# An antibody Fv against a peptidoglycan binding-like domain

The starting design is an antibody Fv that sits across helices and loops of a peptidoglycan binding-like domain-containing protein from Rhizobiaceae.

Target: MDSSTYRERAGVLDGPDTRTAYLQRLLTRGRYAIGPIDGIVGKKTRAGIRAFQLASSLDQTGEFDAPTVARLRSIFEAKAAA

Starting design: VH: EVQLQQSGPELVKPGASVKISCKASGYTFTDYDINWMKQSPEKSLEWIGEIWPDDGEITDNQKFKAKATLTVDKSSSTAYMQLKSLTSEDSAVYYCARNAGEYWGQGTSVTVSS VL: DIVLTQSPASLAVSLGQRATISCRASESLPPGQLGTTQWYQQKPGQPPKVLIYALSYRESGVPARFSGSGSGTDFSLNIHPVEEDDIAMYFCQQLTLETVTFGGGTKLEIK

Backbone model:
């Protein structure tokens, strides 16, 4: 997918997996240690996802699954929309 | 090779102000927040506040609201903390850190002596 | 405000033995509140270095003899077996969206 299609979203990072990078940025705003914002769900990002899921009473899948993404967006997009 | 390089030690008199710099390199400065911490001579750590370089949003510890002012200069990838109306209680080592502490600056010693 | 009570303030342990450092938060995080607990090691003349992030995950390069655990208000750092390189100050830290709080610190010594 061409990342240029998502380039116009405010605060969204461009890259090979811009959706994952955007979600990593939301976790970072939540003070979760996720490592680099690189669009890759590595070990540290997965740990941060699980920590967020635990705090949110979600299944601790370690993945940006639909309930996790919805929770992240509801908390941080209402705050950081610019 | 993320680095946070802080300005050097300060020896100042009571009532003075000091401005500590924290120059970031090796990463995109606006993607991560900068937190500031105070470590007293007795080793206790206190959080002063955070600043997001992208929009300048600050969250601070109310204890330090009147003492510390946080700013950033995006063009030089540098964060600043100004401490004002210094007393001996402000003598400490001050740290900047990326996010909650994954990378720390080397620390800036501030000594307030009469 | 959340207060982190860290104990003991000082701990002397024989080489090869277990060191346990405790950290207690004055209140649990509310349901849905974003937050996490981390552990730091600080050697003289150096800034703190993260050992454990997100409660129990070891930072890159941290030996397996360090482990973190806990739930609710009670957290611990275990070091087993203790080695001479472990002589340092140790701090727990709790992060929320609005605050960063540190425990009072624990000095680990070899007896």
């Amino acid at each position: 997918m061409d990342s240029s299609t998502y380039r116009e979203r405010a605060g969204v990072l461009d890259g090979p997996d811009t959706r994952t990078a955007y979600l990593q940025r939301l976790l970072t705003r939540g003070r979760y240690a996720i490592g680099p914002i690189d669009g890759i769900v590595g070990k540290k990002t997965r740990a941060g996802i699980r920590a967020f899921q635990l705090a949110s009473s979600l299944d601790q899948t370690g993945e940006f699954d639909a309930p996790t993404v919805a929770r992240l967006r509801s908390i941080f997009e209402a705050k950081a929309a610019a | 090779e993320v680095q946070l390089q802080q300005s050097g030690p300060e020896l100042v008199k009571p009532g003075a102000s000091v401005k500590i710099s924290c120059k970031a390199s090796g990463y995109t400065f606006t993607d991560y927040d900068i937190n500031w911490m105070k470590q007293s001579p007795e080793k206790s750590l206190e959080w002063i506040g955070e600043i997001w370089p992208d929009d300048g949003e600050i969250t601070d510890n109310q204890k330090f609201k009147a003492k510390a002012t946080l700013t950033v200069d995006k063009s030089s990838s540098t964060a600043y903390m100004q401490l004002k109306s210094l007393t001996s209680e402000d003598s400490a080592v001050y740290y900047c850190a990326r996010n909650a502490g994954e990378y720390w600056g080397q620390g800036t010693s501030v000594t307030v002596s009469s | 405000d959340i207060v982190l009570t860290q104990s003991p303030a000082s701990l002397a342990v024989s080489l090869g033995q277990r060191a346990t450092i405790s950290c207690r938060a004055s209140e649990s995080l509310p349901p849905g509140q974003l937050g996490t607990t981390q552990w730091y090691q600080q050697k003289p003349g150096q800034p703190p270095k993260v050992l454990i992030y997100a409660l129990s995950y070891r930072e890159s390069g941290v030996p397996a003899r360090f482990s973190g655990s806990g739930s609710g208000t009670d957290f611990s750092l275990n070091i087993h077996p203790v080695e001479e390189d472990d002589i340092a100050m140790y701090f727990c830290q709790q992060l929320t969206l609005e605050t960063v709080t540190f425990g009072g610190g624990t000095k680990l010594e070899i007896k």

Acidic heavy-chain residues pair with the target's Arg25, Arg29 and Arg31. The light chain also meets Arg31 and reaches Lys44, Ala47 and Phe52. All structures and outcomes here come from computation, not experiment.

Numbering is sequential along each chain, and residues without a heavy-chain or light-chain label belong to the target. Each variant is compared with the parent sequence, the best design so far, which changes only where stated.

## 1. Light-chain G32P

Light-chain Gly32 grazes Ala55 and Arg71; what does proline do here?

The mutation is predicted to be harmless. Proline packs against Phe52 and Ile75, and its backbone hydrogen-bonds to Tyr32. Light-chain Leu34 loses Phe52 and Phe76, which may cancel the gain.

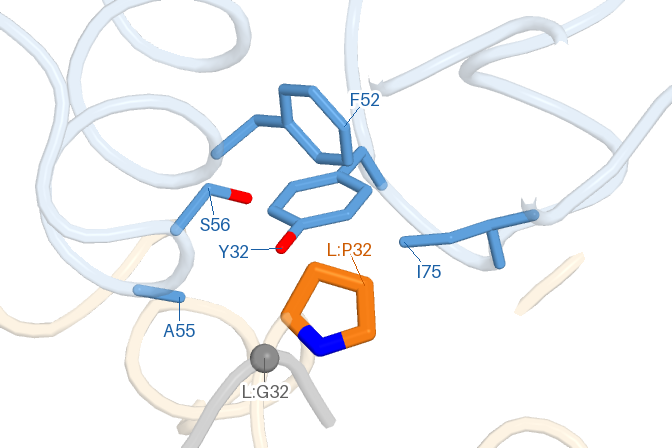
Light-chain G32P near Tyr32, Phe52 and Ile75, with the old binder overlaid on the new pose (old side chain gray, new orange, target blue). Dashes in these pictures mark polar contacts in a single prediction; only those that persist from model to model count as bonds in the text.

## 2. Heavy-chain N99H, light-chain L95D

Heavy-chain Asn99 in CDR-H3 brushes Thr28, and light-chain Leu95 in CDR-L3 packs against Arg31. How do histidine and aspartate compare?

Predicted affinity is much higher, and this becomes the parent sequence. The pose shifts: histidine packs against Thr28, Arg31 and Tyr32 and hydrogen-bonds to the Tyr32 backbone. The new aspartate and heavy-chain Asp33 both form salt bridges with Arg31. Surrounding this arginine with complementary partners probably helps, though neither mutation is tested alone.

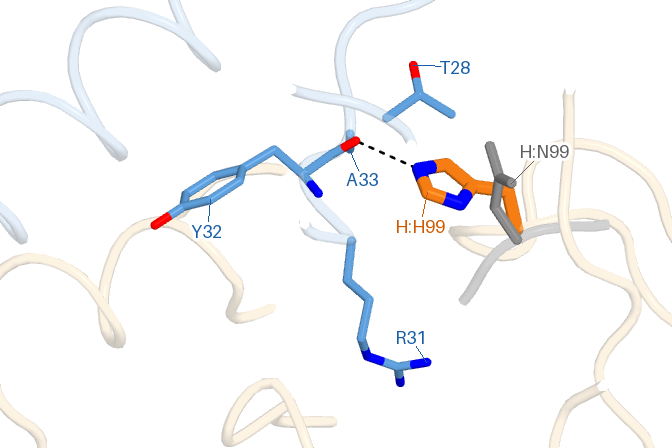
Heavy-chain N99H beside Thr28, Arg31 and Tyr32.

## 3. Heavy-chain D31W

Heavy-chain Asp31 pairs with Arg25 and touches Ile37. What happens with tryptophan?

The variant outperforms in silico and becomes the parent sequence. Tryptophan packs against both residues, and its broad ring probably buries enough surface to outweigh the lost salt bridge.

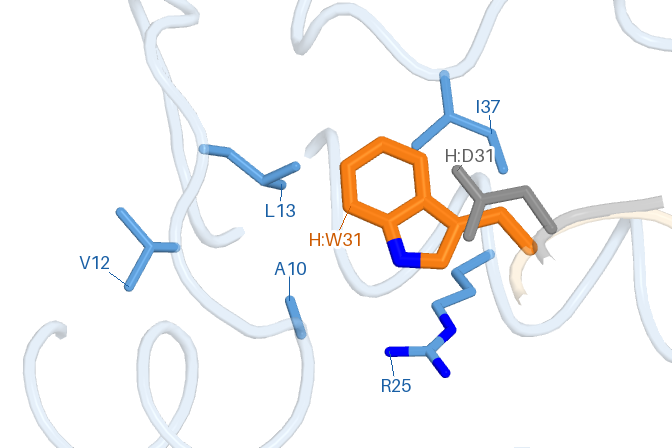
Heavy-chain D31W near Leu13, Arg25 and Ile37.

## 4. Heavy-chain E50W, light-chain G35Y/T99S

Heavy-chain Glu50 pairs with Arg31, light-chain Gly35 skims Ala51, and light-chain Thr99 has no lasting contact. What comes of changing all three?

The combination is expected to help and is carried forward. Tryptophan lies against Arg31, tyrosine covers helical Ala51 and Leu54, and serine makes no stable contact. Added aromatic packing is a plausible cause, but individual contributions are unresolved.

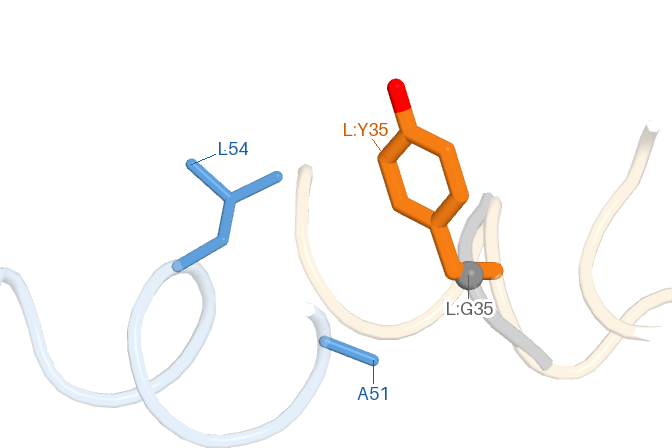
Light-chain G35Y beside Ala51 and Leu54.

## 5. Heavy-chain Y32G/D55Y

Heavy-chain Tyr32 packs against Thr28 and Ile37 and hydrogen-bonds to the Ile37 backbone. Heavy-chain Asp55 pairs with Arg29 and touches Ala82. How do glycine and tyrosine fare?

Predicted affinity is much lower. Glycine keeps none of those contacts, and the new tyrosine meets Ala80 instead of Arg29. Heavy-chain Asp54 picks up Arg29, so the missing ring seems the likelier cost.

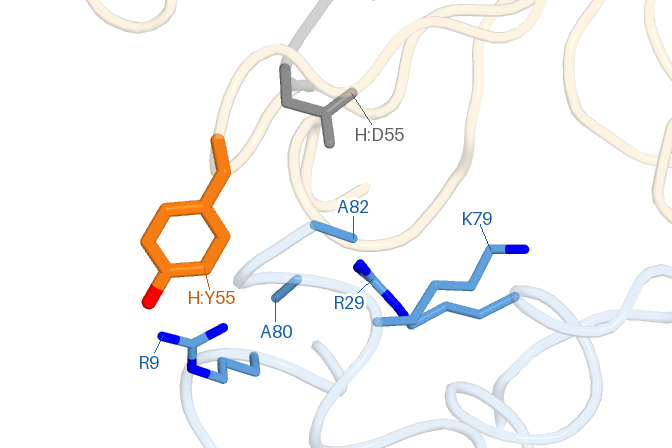
Heavy-chain D55Y near Arg29, Ala80 and Ala82.

## 6. Light-chain Y57P

Light-chain Tyr57 rests on Lys43 and Ala47. Does proline change the picture?

Predicted affinity is about the same. Proline has no lasting target contact, suggesting that this patch contributes little.

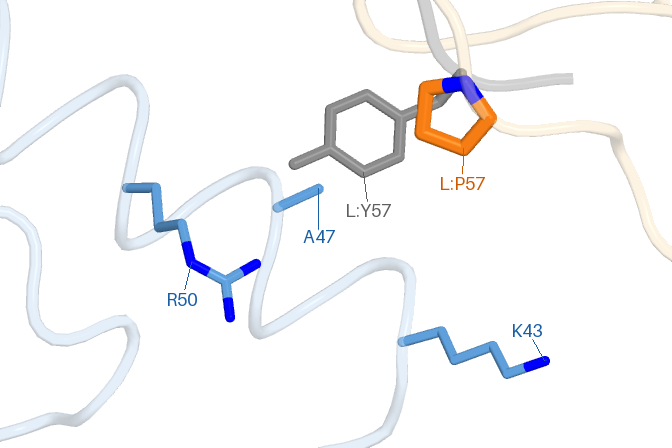
Light-chain Y57P near Lys43 and Ala47.

## 7. Heavy-chain E57M, light-chain P31L

Heavy-chain Glu57 pairs with Arg29, and light-chain Pro31 touches Leu54. What do methionine and leucine bring?

The pair is predicted to be harmless. Leucine preserves the Leu54 contact. Methionine only grazes Arg29, but heavy-chain Asp54 gains a salt bridge there, perhaps compensating.

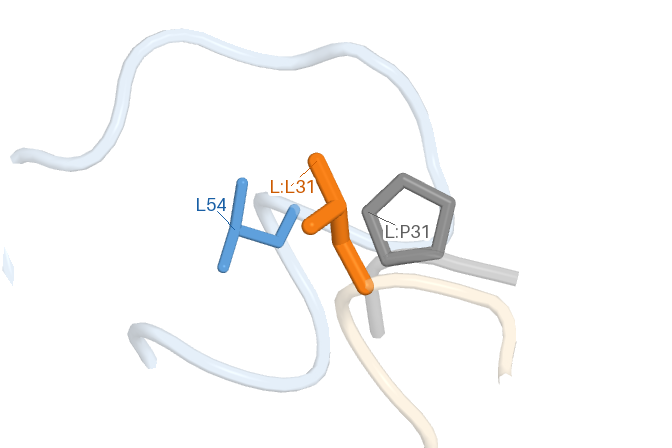
Light-chain P31L beside Leu54.

## 8. Heavy-chain W31D/E57D/H99E

Heavy-chain Trp31 covers Leu13, Arg25 and Ile37, heavy-chain Glu57 pairs with Arg29, and heavy-chain His99 meets Thr28, Arg31 and Tyr32. How do acids serve at all three sites?

The variant underperforms badly in silico. The aspartates pair with Arg25 and Arg29, but the Leu13 contact goes, and glutamate keeps only Thr28. Charge apparently cannot replace the rings' packing and the hydrogen bonds at heavy-chain position 99.

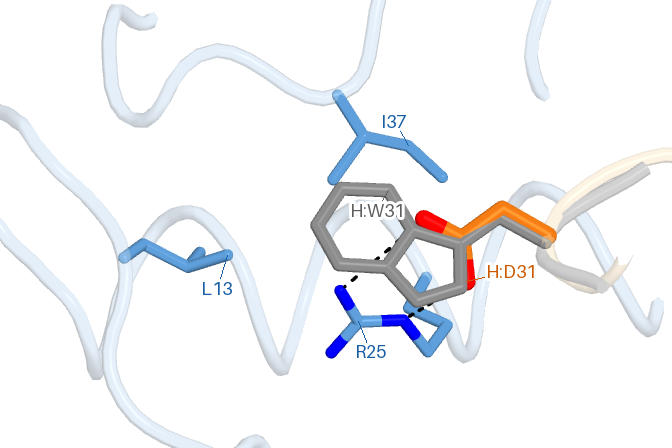
Heavy-chain W31D near Leu13, Arg25 and Ile37.

## 9. Light-chain T36Y/D95W

Light-chain Thr36 touches Tyr32, and light-chain Asp95 pairs with Arg31. What is the effect of two aromatics?

They are expected to hurt. Tyrosine still meets Tyr32, while tryptophan hydrogen-bonds to the Arg31 backbone. The lost salt bridge may be responsible, though contacts with Leu54 and Lys43 also disappear.

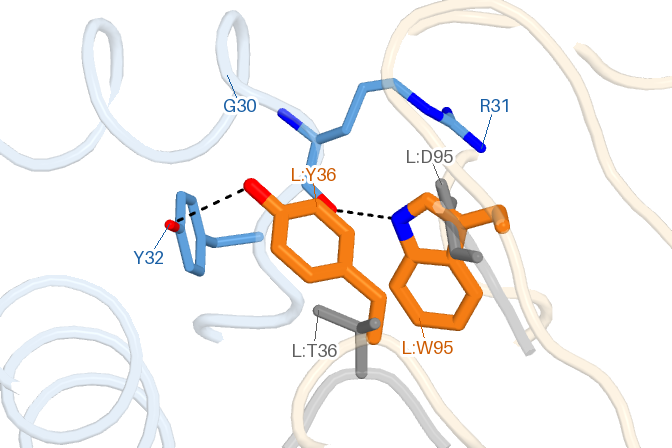
Light-chain T36Y/D95W beside Gly30, Arg31 and Tyr32.

## 10. Heavy-chain E57D

Heavy-chain Glu57 forms a salt bridge with Arg29. Does the acid's length matter?

Predicted affinity hardly moves. Aspartate keeps the bridge and heavy-chain Asp54 adds another, so this mutation is unlikely to explain variant 8.

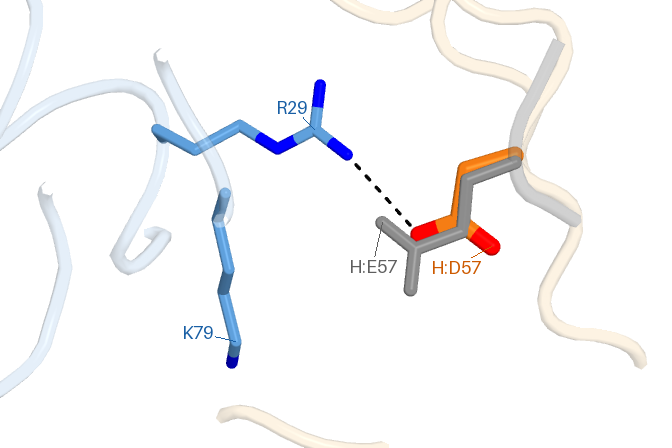
Heavy-chain E57D near Arg29 and Lys79.

## 11. Heavy-chain W50E, light-chain D95L

Heavy-chain Trp50 packs against Arg31, and light-chain Asp95 pairs with it. What if both revert?

The reversion is predicted to be harmful. Glutamate pairs with Arg31, but leucine makes no steady contact and heavy-chain Asp33 loses its bridge. Arg31 seems to prefer a ring alongside two aspartates.

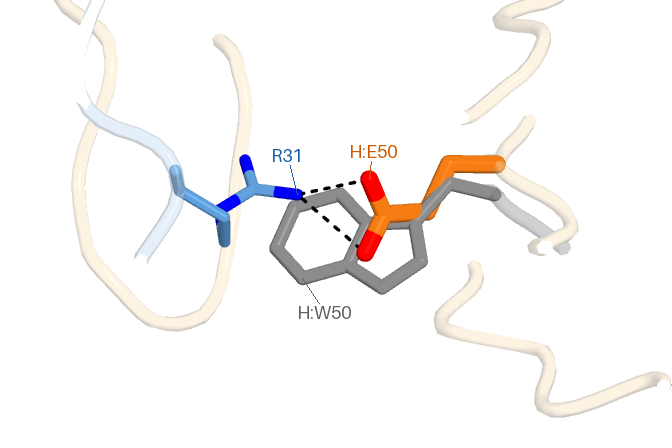
Heavy-chain W50E beside Arg31.

## 12. Heavy-chain H99E, light-chain D95I

Heavy-chain His99 packs against Thr28 and Arg31 and hydrogen-bonds to Arg31 and Tyr32, while light-chain Asp95 pairs with Arg31. Where do glutamate and isoleucine leave the design?

Predicted affinity is far lower. Both replacements make only glancing contacts, probably weakening the hold on the Arg31 loop. As in variant 8, glutamate forms no salt bridge here.

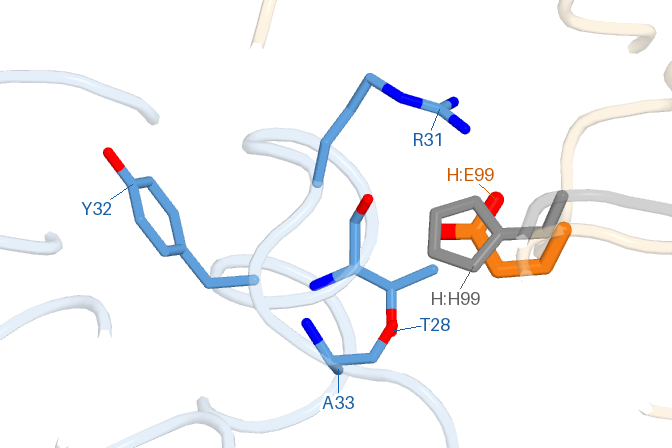
Heavy-chain H99E near Thr28, Arg31, Tyr32 and Ala33.

## 13. Heavy-chain D54P, light-chain T36A/L97W

Heavy-chain Asp54 brushes Arg29, light-chain Thr36 touches Tyr32, and light-chain Leu97 packs against Arg31 and Tyr32. How does this triple mutation fare?

It underperforms in silico. Proline skims Ala82, alanine loses contact, and tryptophan meets Gly30 instead. Reduced packing on Arg31 and Tyr32 may contribute, as may heavy-chain Asp55 losing Arg29.

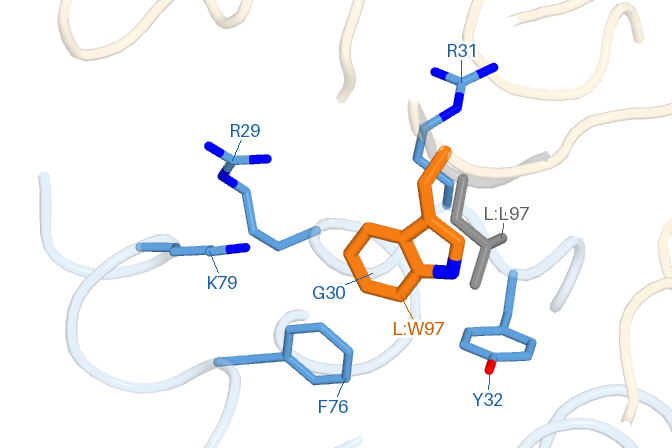
Light-chain L97W near Gly30, Arg31 and Tyr32.

## 14. Light-chain Y53E/L97W

Light-chain Tyr53, in the framework, rests on Lys44, and light-chain Leu97 on Arg31 and Tyr32. What follows with glutamate and tryptophan?

Predicted affinity is lower. Glutamate pairs with Lys44, while tryptophan keeps both contacts and hydrogen-bonds to the Gly30 backbone. Although light-chain Thr36 loses Tyr32, the contacts offer no clear explanation.

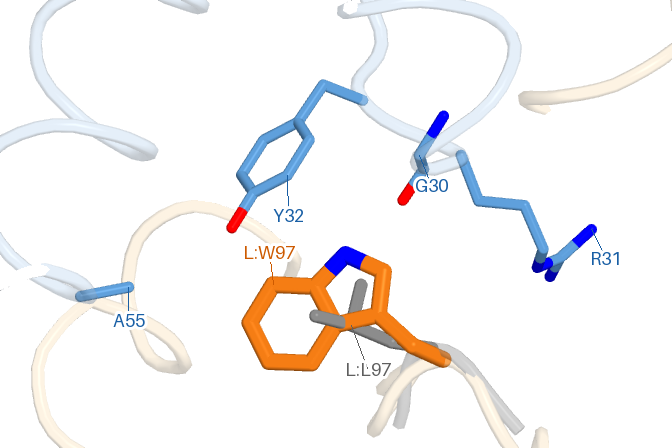
Light-chain L97W beside Gly30, Arg31 and Tyr32.

## 15. Heavy-chain Y32N

Heavy-chain Tyr32 spans Thr28 and Ile37, hydrogen-bonding to the latter's backbone. What does asparagine do?

This mutation is expected to hurt. Asparagine merely grazes Thr28 and is probably too short to supply the packing or the hydrogen bond.

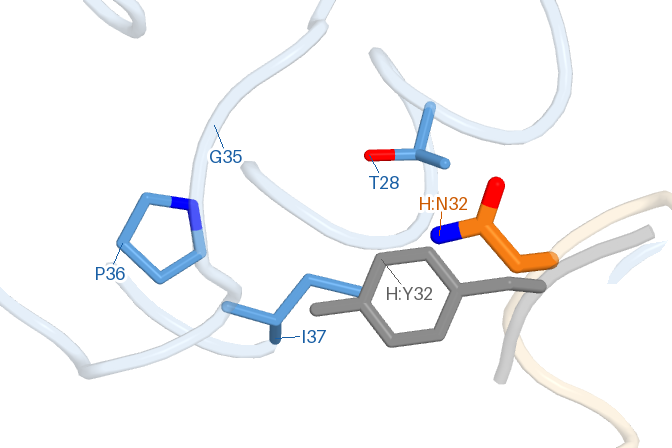
Heavy-chain Y32N near Thr28 and Ile37.

## 16. Heavy-chain D55L

Heavy-chain Asp55 pairs with Arg29 and touches Ala82. How does leucine compare?

It is predicted to be harmless, despite making no lasting contact. Heavy-chain Glu57 still serves Arg29, which may make this bridge dispensable.

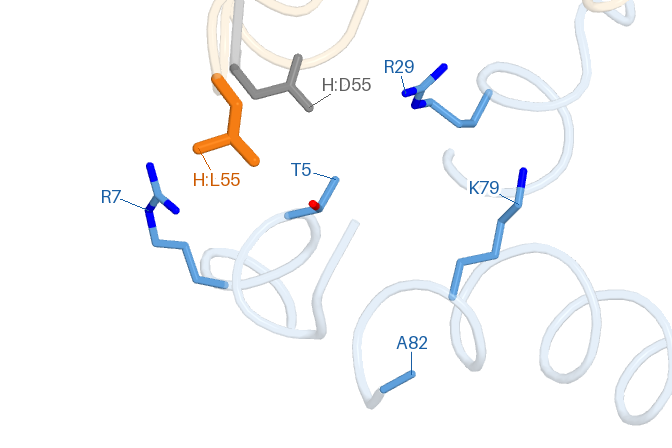
Heavy-chain D55L near Arg29 and Ala82.

## 17. Heavy-chain Y32M/W50Y/E57Y

In the heavy chain, Tyr32 meets the target's Thr28 and Ile37, Trp50 its Arg31, and Glu57 its Arg29. What results from replacing all three?

The variant underperforms in silico. One new tyrosine packs against Arg31 and the other brushes Arg29. Methionine touches Ile37 but lacks the hydrogen bond and Thr28 contact, a likely cost given variant 15.

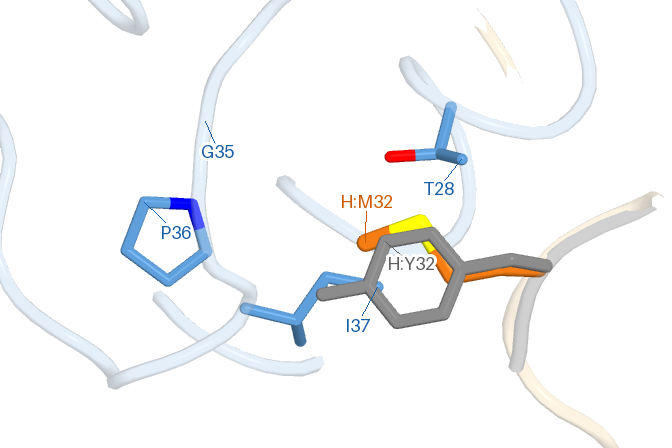
Heavy-chain Y32M near Thr28 and Ile37.

## 18. Heavy-chain D33Y/W50Y, light-chain L97M

Heavy-chain Asp33 pairs with Arg31, heavy-chain Trp50 packs against it, and light-chain Leu97 touches both it and Tyr32. How do two tyrosines and methionine perform?

Predicted affinity is much lower. All three pack against Arg31, and heavy-chain Tyr50 hydrogen-bonds to it. The missing salt bridge is a plausible cause, though not isolated.

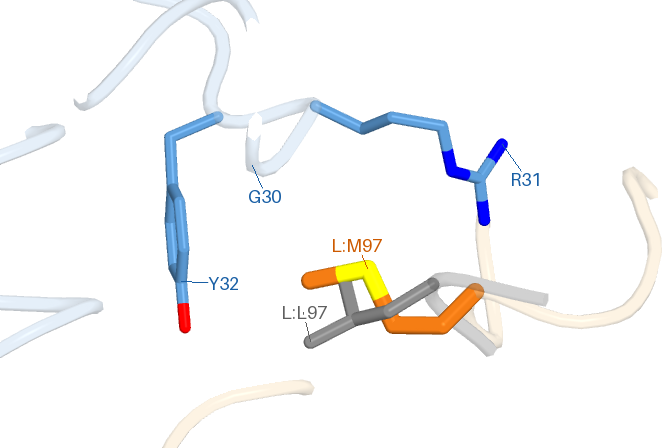
Light-chain L97M beside Gly30, Arg31 and Tyr32.

## What the predictions favor

Variant 4 is the best overall, combining heavy-chain D31W/E50W/N99H with light-chain G35Y/L95D/T99S. Its interface is modelled confidently, and its predicted affinity is far higher than the starting design's.

Final design: VH: EVQLQQSGPELVKPGASVKISCKASGYTFTWYDINWMKQSPEKSLEWIGWIWPDDGEITDNQKFKAKATLTVDKSSSTAYMQLKSLTSEDSAVYYCARHAGEYWGQGTSVTVSS VL: DIVLTQSPASLAVSLGQRATISCRASESLPPGQLYTTQWYQQKPGQPPKVLIYALSYRESGVPARFSGSGSGTDFSLNIHPVEEDDIAMYFCQQDTLESVTFGGGTKLEIK

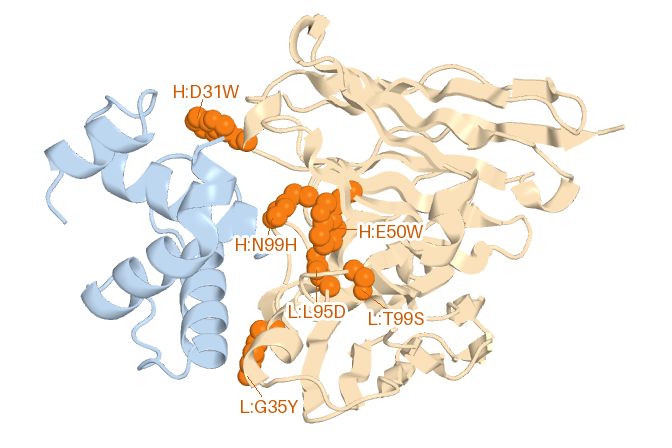
The final complex, with the target pale blue, the binder pale orange and changed side chains as orange spheres.

The predictions favor surrounding Arg31 with aspartates at heavy-chain 33 and light-chain 95, tryptophan at heavy-chain 50, and histidine at heavy-chain 99, which also hydrogen-bonds to the loop's backbone. Light-chain Leu97 and Tyr35 add packing on that loop and the Ala51–Leu54 patch. Much of this evidence comes from combined mutations.

Single mutations support two aromatics: heavy-chain Trp31 over Arg25 and Ile37, and heavy-chain Tyr32 for packing plus a hydrogen bond to the Ile37 backbone. Heavy-chain positions 55 and 57 and light-chain position 57 appear tolerant.

The predictions argue against replacing heavy-chain Tyr32, removing either aspartate beside Arg31, or placing glutamate at heavy-chain 99 or tryptophan at light-chain 97. Although this surface is rich in arginine, acids appear to pay off only at particular sites, with rings preferred at several others.